Interviewer: What surface does this minibinder cover?

Designer: A patch of strands and loops, plus part of a helix, on a cupin type-2 domain-containing protein. The 63-residue binder meets it with two helices and its own loops. Every structure and binding outcome here is computed, not measured.

Interviewer: The target sequence is: MAGYHGAIENLTLTNTNFRQVLFTGKHSQLVLMNLKPRQEIGMEVHDNVDQFFRFEKGTGKVVIDKTEYQVVDGDAVVVPAGSIHNIVNTSESEDLKLYTVYSPPNHPDRTVHKTKEEADKAEREEHRH

The starting binder is: GPILPGDTPEQRARKKYGMYQYLQRDLREAEANPGMPNNKLLIRLLKKHIREYKEEQERLRRQ

Structure prediction before any mutation:
């Protein structure tokens, strides 16, 4: 398996997909995300996956368990396995641009969800198997 | 919003209540969507955090 190299800041800033997997390694998965104004990922928990987030542009709210954080350009957040969490774009007008690393991988390789609706549909279908 | 070091006791209480209401909303949503991944674990953890809030409020009331 070859490694990955990319202009991650620029790729994140130009991404318009809700979710786009860039690289799936054995122990980590690199994913771009974009949240439209007021959009959220949705409250969820990963029982065996730590998740790193890096916010490249925009303003947001991150909830981890009972704690709320404000995030801006350049902030990072780490959600440990077993913590409930949500990411919310708090802007009325601007996208929230971020990338995330799941450890270990969480989505099928090469996944692209243009919209949150597509992502939610895919998640329900994957769960049914 | 987030609890800040300079918050007064009243400001902290308002923010904690806001988070409690937020968690209650998410619990209702999780219970309405049983087919999503890890939903049972999510519901259990939401209920745990809501219970912890209520226990803390009861402790403060007795002081």
């Amino acid at each position: 398996m070859a490694g990955y190299h990319g202009a991650i800041e620029n790729l994140t800033l130009t991404n318009t997909n809700f979710r786009q997997v860039l690289f799936t390694g054995k122990h980590s998965q690199l994913v771009l995300m974009n949240l439209k104004p007021r959009q959220e990922i949705g409250m969820e928990v990963h029982d065996n996956v730590d998740q790193f987030f890096r916010f490249e542009k925009g303003t947001g709210k991150v909830v981890i368990d009972k704690t709320e954080y404000q995030v801006v350009d350049g902030d990072a957040v780490v959600v440990p396995a077993g913590s409930i969490h949500n990411i919310v774009n708090t802007s009325e007008s601007e996208d929230l641009k971020l990338y995330t690393v799941y450890s270990p991988p969480n989505h099928p390789d090469r996944t692209v969800h243009k919209t949150k609706e597509e992502a939610d549909k895919a998640e329900r279908e994957e769960h049914r198997h | 919003g987030p609890i800040l070091p300079g918050d007064t006791p009243e400001q902290r209480a308002r923010k904690k209540y806001g988070m409690y209401q937020y968690l209650q909303r998410d619990l209702r949503e999780a219970e309405a969507n049983p087919g999503m991944p890890n939903n049972k674990l999510l519901i259990r953890l939401l209920k745990k955090h809501i219970r912890e809030y209520k226990e803390e409020q009861e402790r403060l009331r007795r002081q």

Might a variant with the binder mutations L23S and E52V be expected to bind more poorly?

Designer: Yes, much poorer binding is expected, with no reliable placement on the target. Binder L23 grazes target M43, D65, K66 and I84, while binder E52 forms a salt bridge with target K66. Losing either hydrophobic bulk or the charge pair could be responsible.

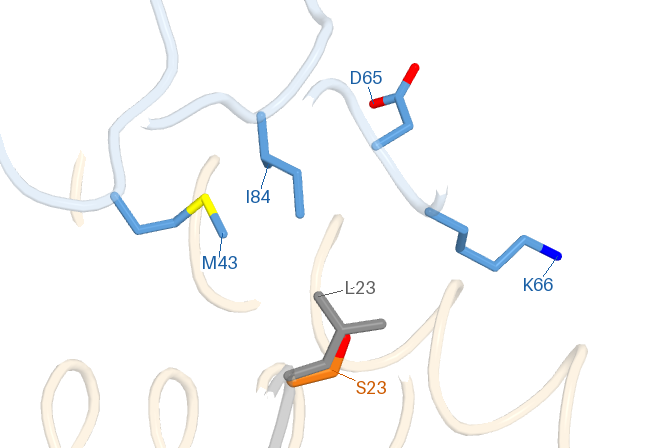
L23S overlaid on the earlier pose, with the old side chain gray, the new one orange, and target M43, D65, K66 and I84 blue. The close-ups each come from a single predicted structure, whose polar contacts are dashed; a bond that most other predictions lack is treated as absent in the text.

Interviewer: Is complex formation favoured or disfavoured by L45M with E52H?

Designer: Strongly disfavoured in the prediction, which finds no convincing complex. Binder L45 rests against target V45 and I84. Methionine is more flexible, and mostly neutral histidine is unlikely to replace the salt bridge to target K66, but their effects can't be separated.

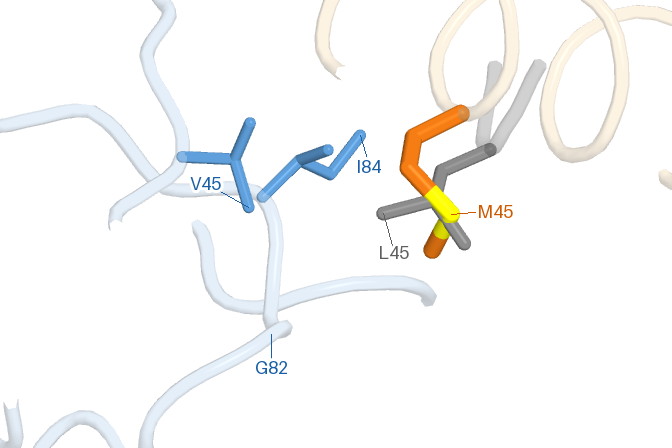
L45M beside target V45, G82 and I84.

Interviewer: In which direction does P37H push binding?

Designer: Upward, as modelled. The binder's loop proline lies against target E123 and H127. Histidine keeps both contacts and adds hydrogen bonds to both, using its backbone for target E123, which binder M36 now also touches. These additions may explain the gain, and this becomes the working design.

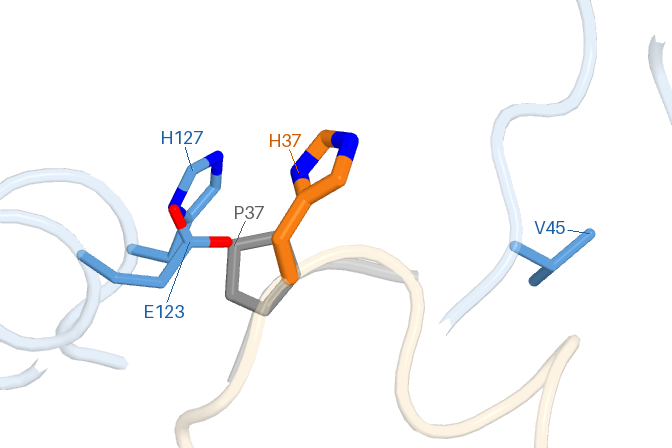
P37H beside target V45, E123 and H127.

Interviewer: Is Y22L with H49Y an upgrade or a downgrade?

Designer: A predicted upgrade, and both mutations carry forward. Binder Y22 contacts target M43 and V63 and hydrogen-bonds to target N86, whereas leucine only brushes target K61 and V63. At binder position 49, tyrosine, like histidine, hydrogen-bonds to target D65 and lies against target D65, K66 and I84. Elsewhere, binder N38 gains a hydrogen bond to target D47, and binder L45 loses touch with target V45. The contacts don't clearly explain the gain, and neither mutation can be credited alone.

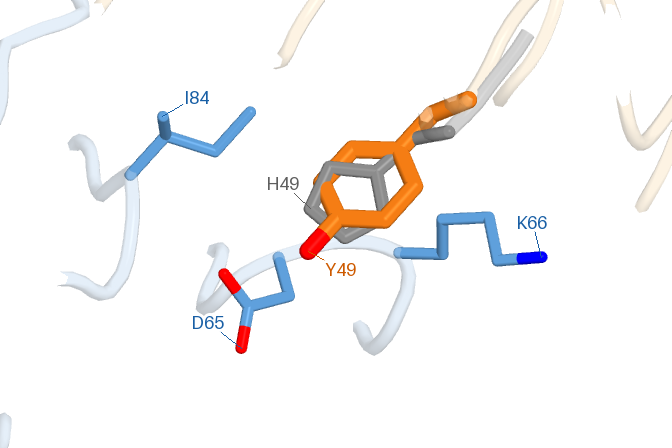
H49Y beside target D65, K66 and I84.

Interviewer: Might L45Q with E52A be expected to weaken binding?

Designer: Yes, far weaker binding is predicted, without a dependable pose. Glutamine puts a polar group where leucine meets the hydrophobic target I84, and alanine cannot form a salt bridge with target K66. Either could matter.

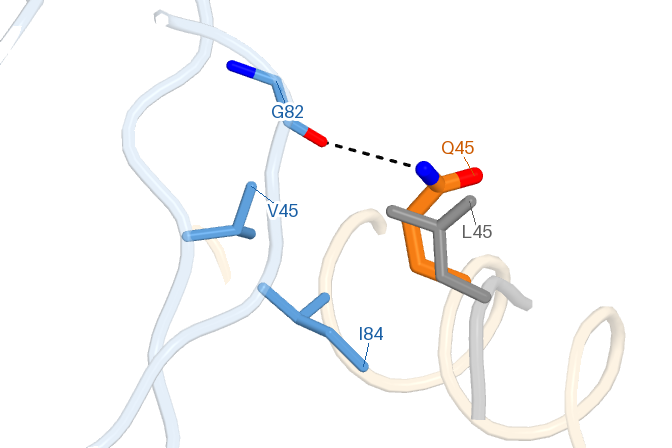
L45Q beside target V45, G82 and I84.

Interviewer: Does the reversal H37P favour or disfavour the complex?

Designer: It favours it, by prediction, so proline returns to the working design. Histidine at this stage contacts and hydrogen-bonds to target H127 alone, while proline sits against both target E123 and H127. Binder D26 also loses a close like-charge approach to target E40, though the links from binder M36 to target E123 and binder N38 to target D47 disappear. The preference at this position may depend on the intervening mutations, but that is uncertain.

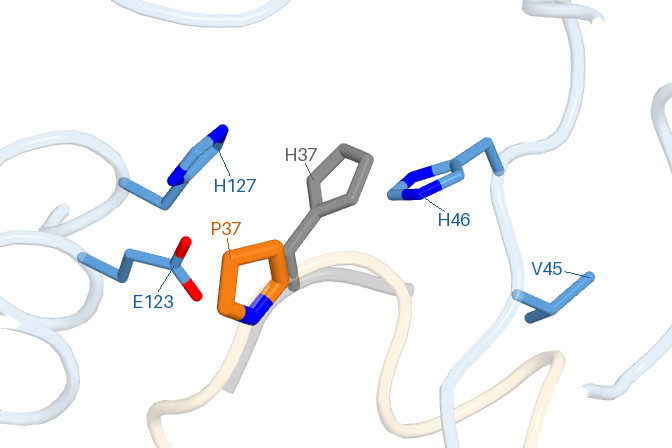
H37P beside target V45, H46, E123 and H127.

Interviewer: Which way does N38I move binding?

Designer: Sharply downward in the prediction, leaving the binder's placement uncertain. Binder N38 touches target V45 and hydrogen-bonds to its backbone. Isoleucine's side chain cannot make that bond, so the loop probably loses an anchor.

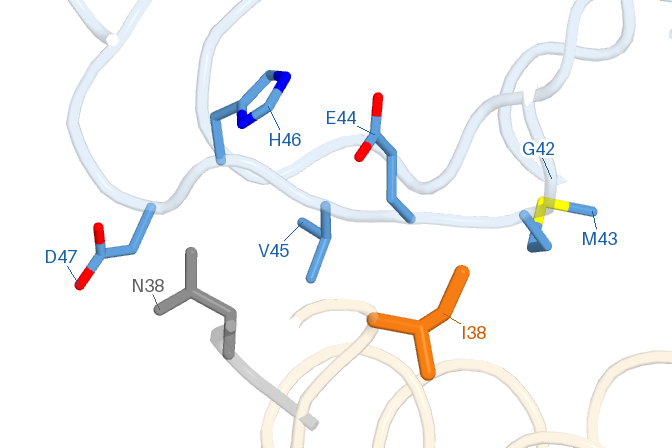
N38I overlaid on the earlier pose, beside target G42 through D47.

Interviewer: For binding, is P37Y a step up or down?

Designer: A predicted step down. Tyrosine retains proline's contacts with target E123 and H127, reaches target H46, and adds a backbone hydrogen bond to target E123. Those contacts don't explain the decline, though proline's rigidity may suit this version of the loop.

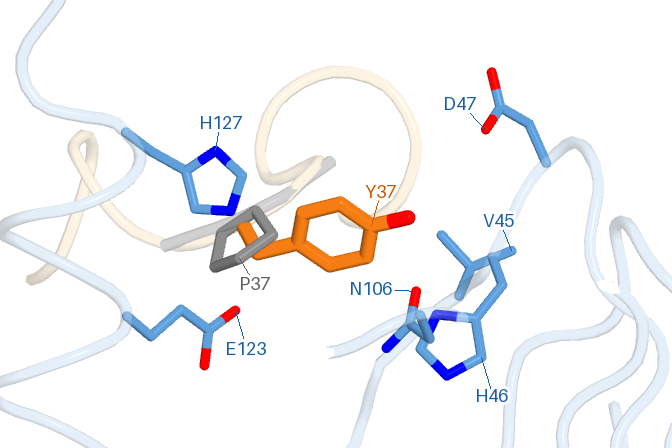
P37Y with nearby target residues including H46, E123 and H127.

Interviewer: Would you expect N38D to bind more poorly?

Designer: Yes, much poorer binding is expected, and no trustworthy pose emerges. Aspartate resembles asparagine in size, but is negatively charged and lacks its side-chain hydrogen-bond donor. Together with N38I, this suggests that the backbone of target V45 suits a neutral amide.

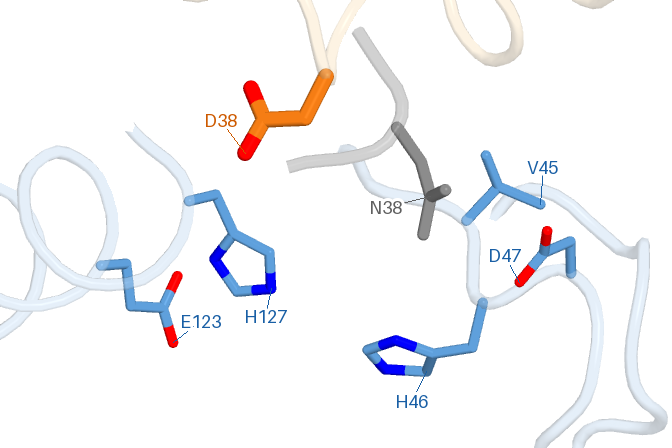
N38D overlaid on the earlier pose, with target residues including V45, D47 and E123.

Interviewer: Is association favoured or disfavoured by G35E?

Designer: Heavily disfavoured, as computed. Binder G35 only skims target R124. Glutamate finds no lasting partner despite that nearby positive charge, and binder M36 loses its contact with the same arginine. Glycine may allow a loop shape that holds its neighbour in place.

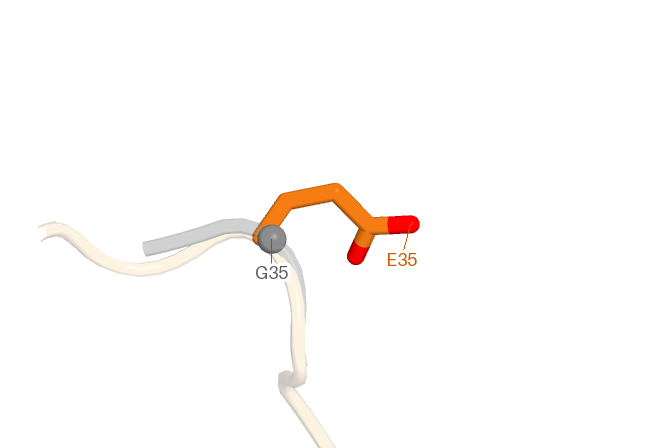
G35E with the old binder overlaid on the new pose and no target residue near enough to draw.

Interviewer: In which direction do P2Q and Y49M push binding?

Designer: Far downward, according to the prediction, with no settled arrangement. Binder P2 rests on target E68 and Q70, while binder Y49 covers target D65, K66 and I84. Methionine gives up both the ring and the hydrogen bond to target D65, although replacing proline could also contribute.

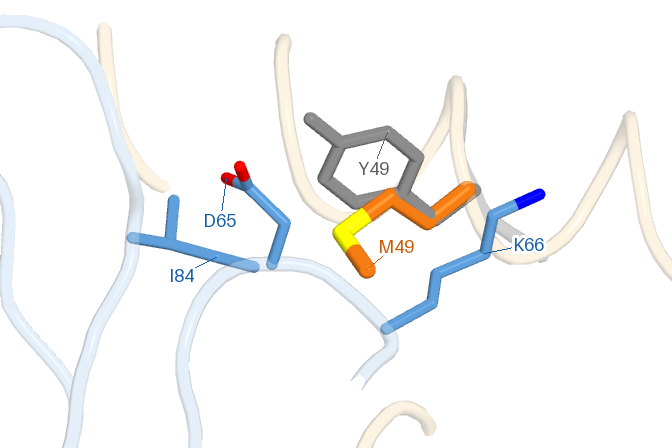
Y49M overlaid on the earlier pose, beside target D65, K66 and I84.

Interviewer: Is L45H an upgrade or a downgrade?

Designer: Neither; it is a sideways move in predicted binding. Histidine preserves leucine's contact with target I84 and adds a hydrogen bond to the backbone of target G82. That bond may just offset the cost of burying a more polar group. The working design keeps leucine.

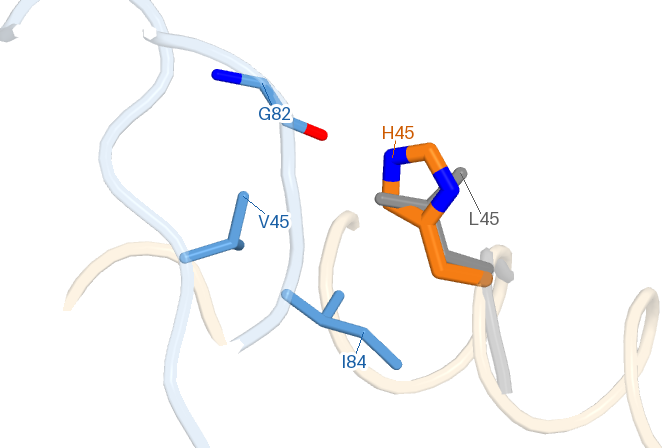
L45H beside target V45, G82 and I84.

Interviewer: Might L22I with D26L be expected to reduce binding?

Designer: Yes, a large drop is predicted for this round, with no credible pose. Binder L22 has only glancing contact with target K61 and V63, and binder D26 leans on target M43. Leucine might seem a good partner for methionine, but it removes a charge, and isoleucine branches closer to the helix backbone. Which matters is unresolved.

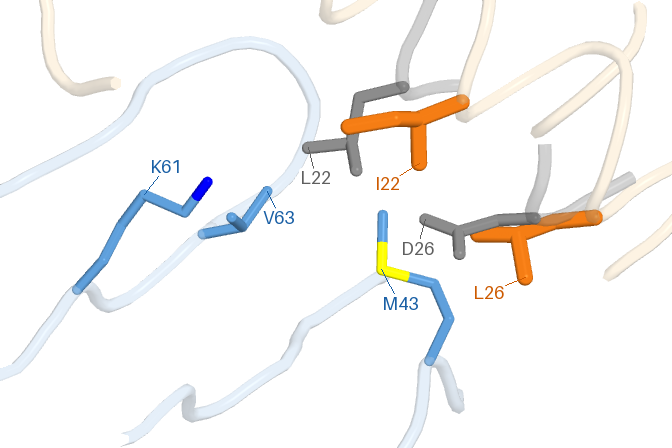
D26L and L22I beside target M43, K61 and V63.

Interviewer: Do G1Q and Y49F favour or disfavour complex formation?

Designer: They strongly disfavour it, as modelled. Binder G1 scarcely reaches target E68, whereas glutamine makes a backbone hydrogen bond to it. Phenylalanine still covers target D65, K66 and I84 but loses the hydrogen bond to that aspartate. Binder M19 gains contact with target E68, and binder N38 stops packing against target V45. The missing hydroxyl is a plausible cause, though this round doesn't isolate it.

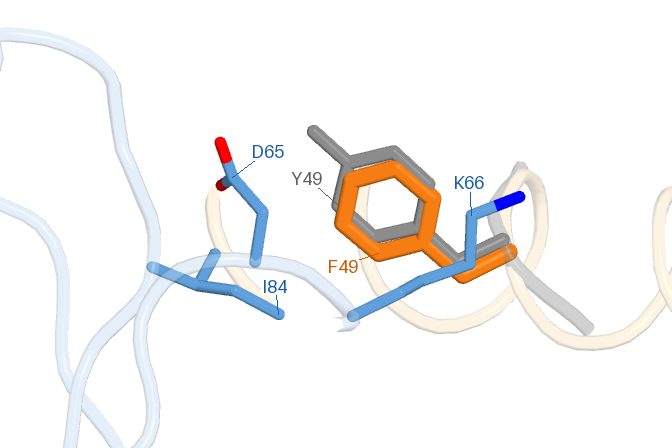
Y49F beside target D65, K66 and I84.

Interviewer: Where does L23F send binding?

Designer: Steeply downward in the prediction, with no well-defined complex. Binder L23 only lightly touches target M43, D65, K66 and I84. Since the variant containing serine also fares badly, leucine's size and shape may matter, either at the interface or within the binder.

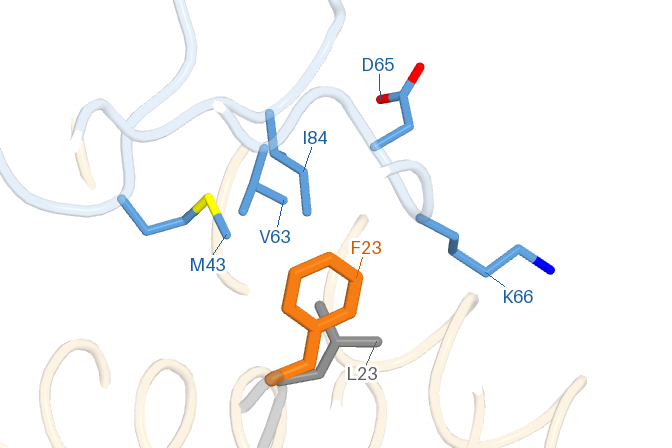
L23F overlaid on the earlier pose, beside target M43, V63, D65, K66 and I84.

Interviewer: Is L45F an upgrade or a downgrade?

Designer: A large predicted downgrade, without a reliable pose. Binder L45 sits against target I84. Histidine is tolerated here, so a ring alone seems an unlikely problem. Phenylalanine is larger and cannot hydrogen-bond to target G82, which may explain the difference.

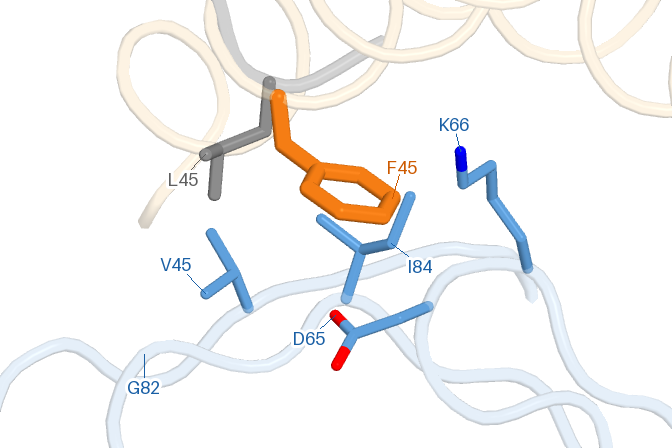
L45F overlaid on the earlier pose, with target residues including V45, G82 and I84.

Interviewer: Which design comes out best overall?

Designer: The working design from round six, with a confidently modelled interface and far better predicted binding than the start. Because P37H is reversed, its only net mutations are Y22L and H49Y.

Its sequence is: GPILPGDTPEQRARKKYGMYQLLQRDLREAEANPGMPNNKLLIRLLKKYIREYKEEQERLRRQ

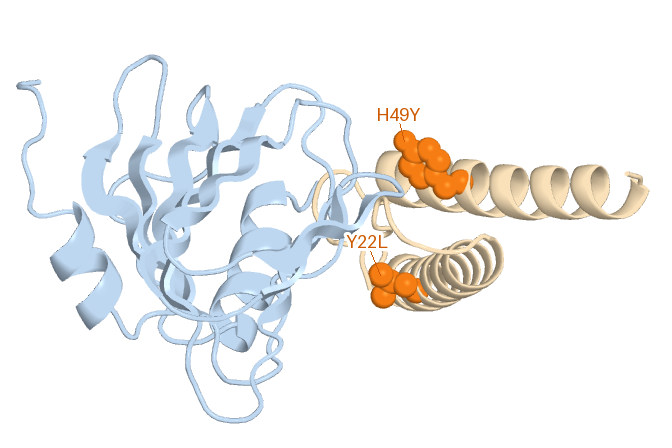
The whole final complex, with the target pale blue, the binder pale orange, and the Y22L and H49Y side chains as orange spheres.

Interviewer: What does this target want from a binder?

Designer: The predictions favour a hydrophobic centre with specific polar partners around it. Binder L42, L45 and L46 gather on target I84, binder L41 covers target V45 and D47, and binder M19 meets target V63 and K66. Tyrosine at binder position 49 supplies a ring and a hydrogen bond to target D65, and is favoured together with leucine at 22. Binder R25 and E52 offer opposite charges to target E40 and K66, respectively.

In the binder's loop, the predictions favour glycine at 35, proline at 37 in the final context, and asparagine at 38 for the backbone of target V45, with binder M36 against target D120 and R124.

They argue against phenylalanine at binder position 23 or 45, although histidine is tolerated at 45. Replacing binder D26, Y49 or E52 also looks risky, but that evidence comes only from paired mutations. Avoid choosing a side chain just for extra contacts, since those alone don't ensure better predicted binding.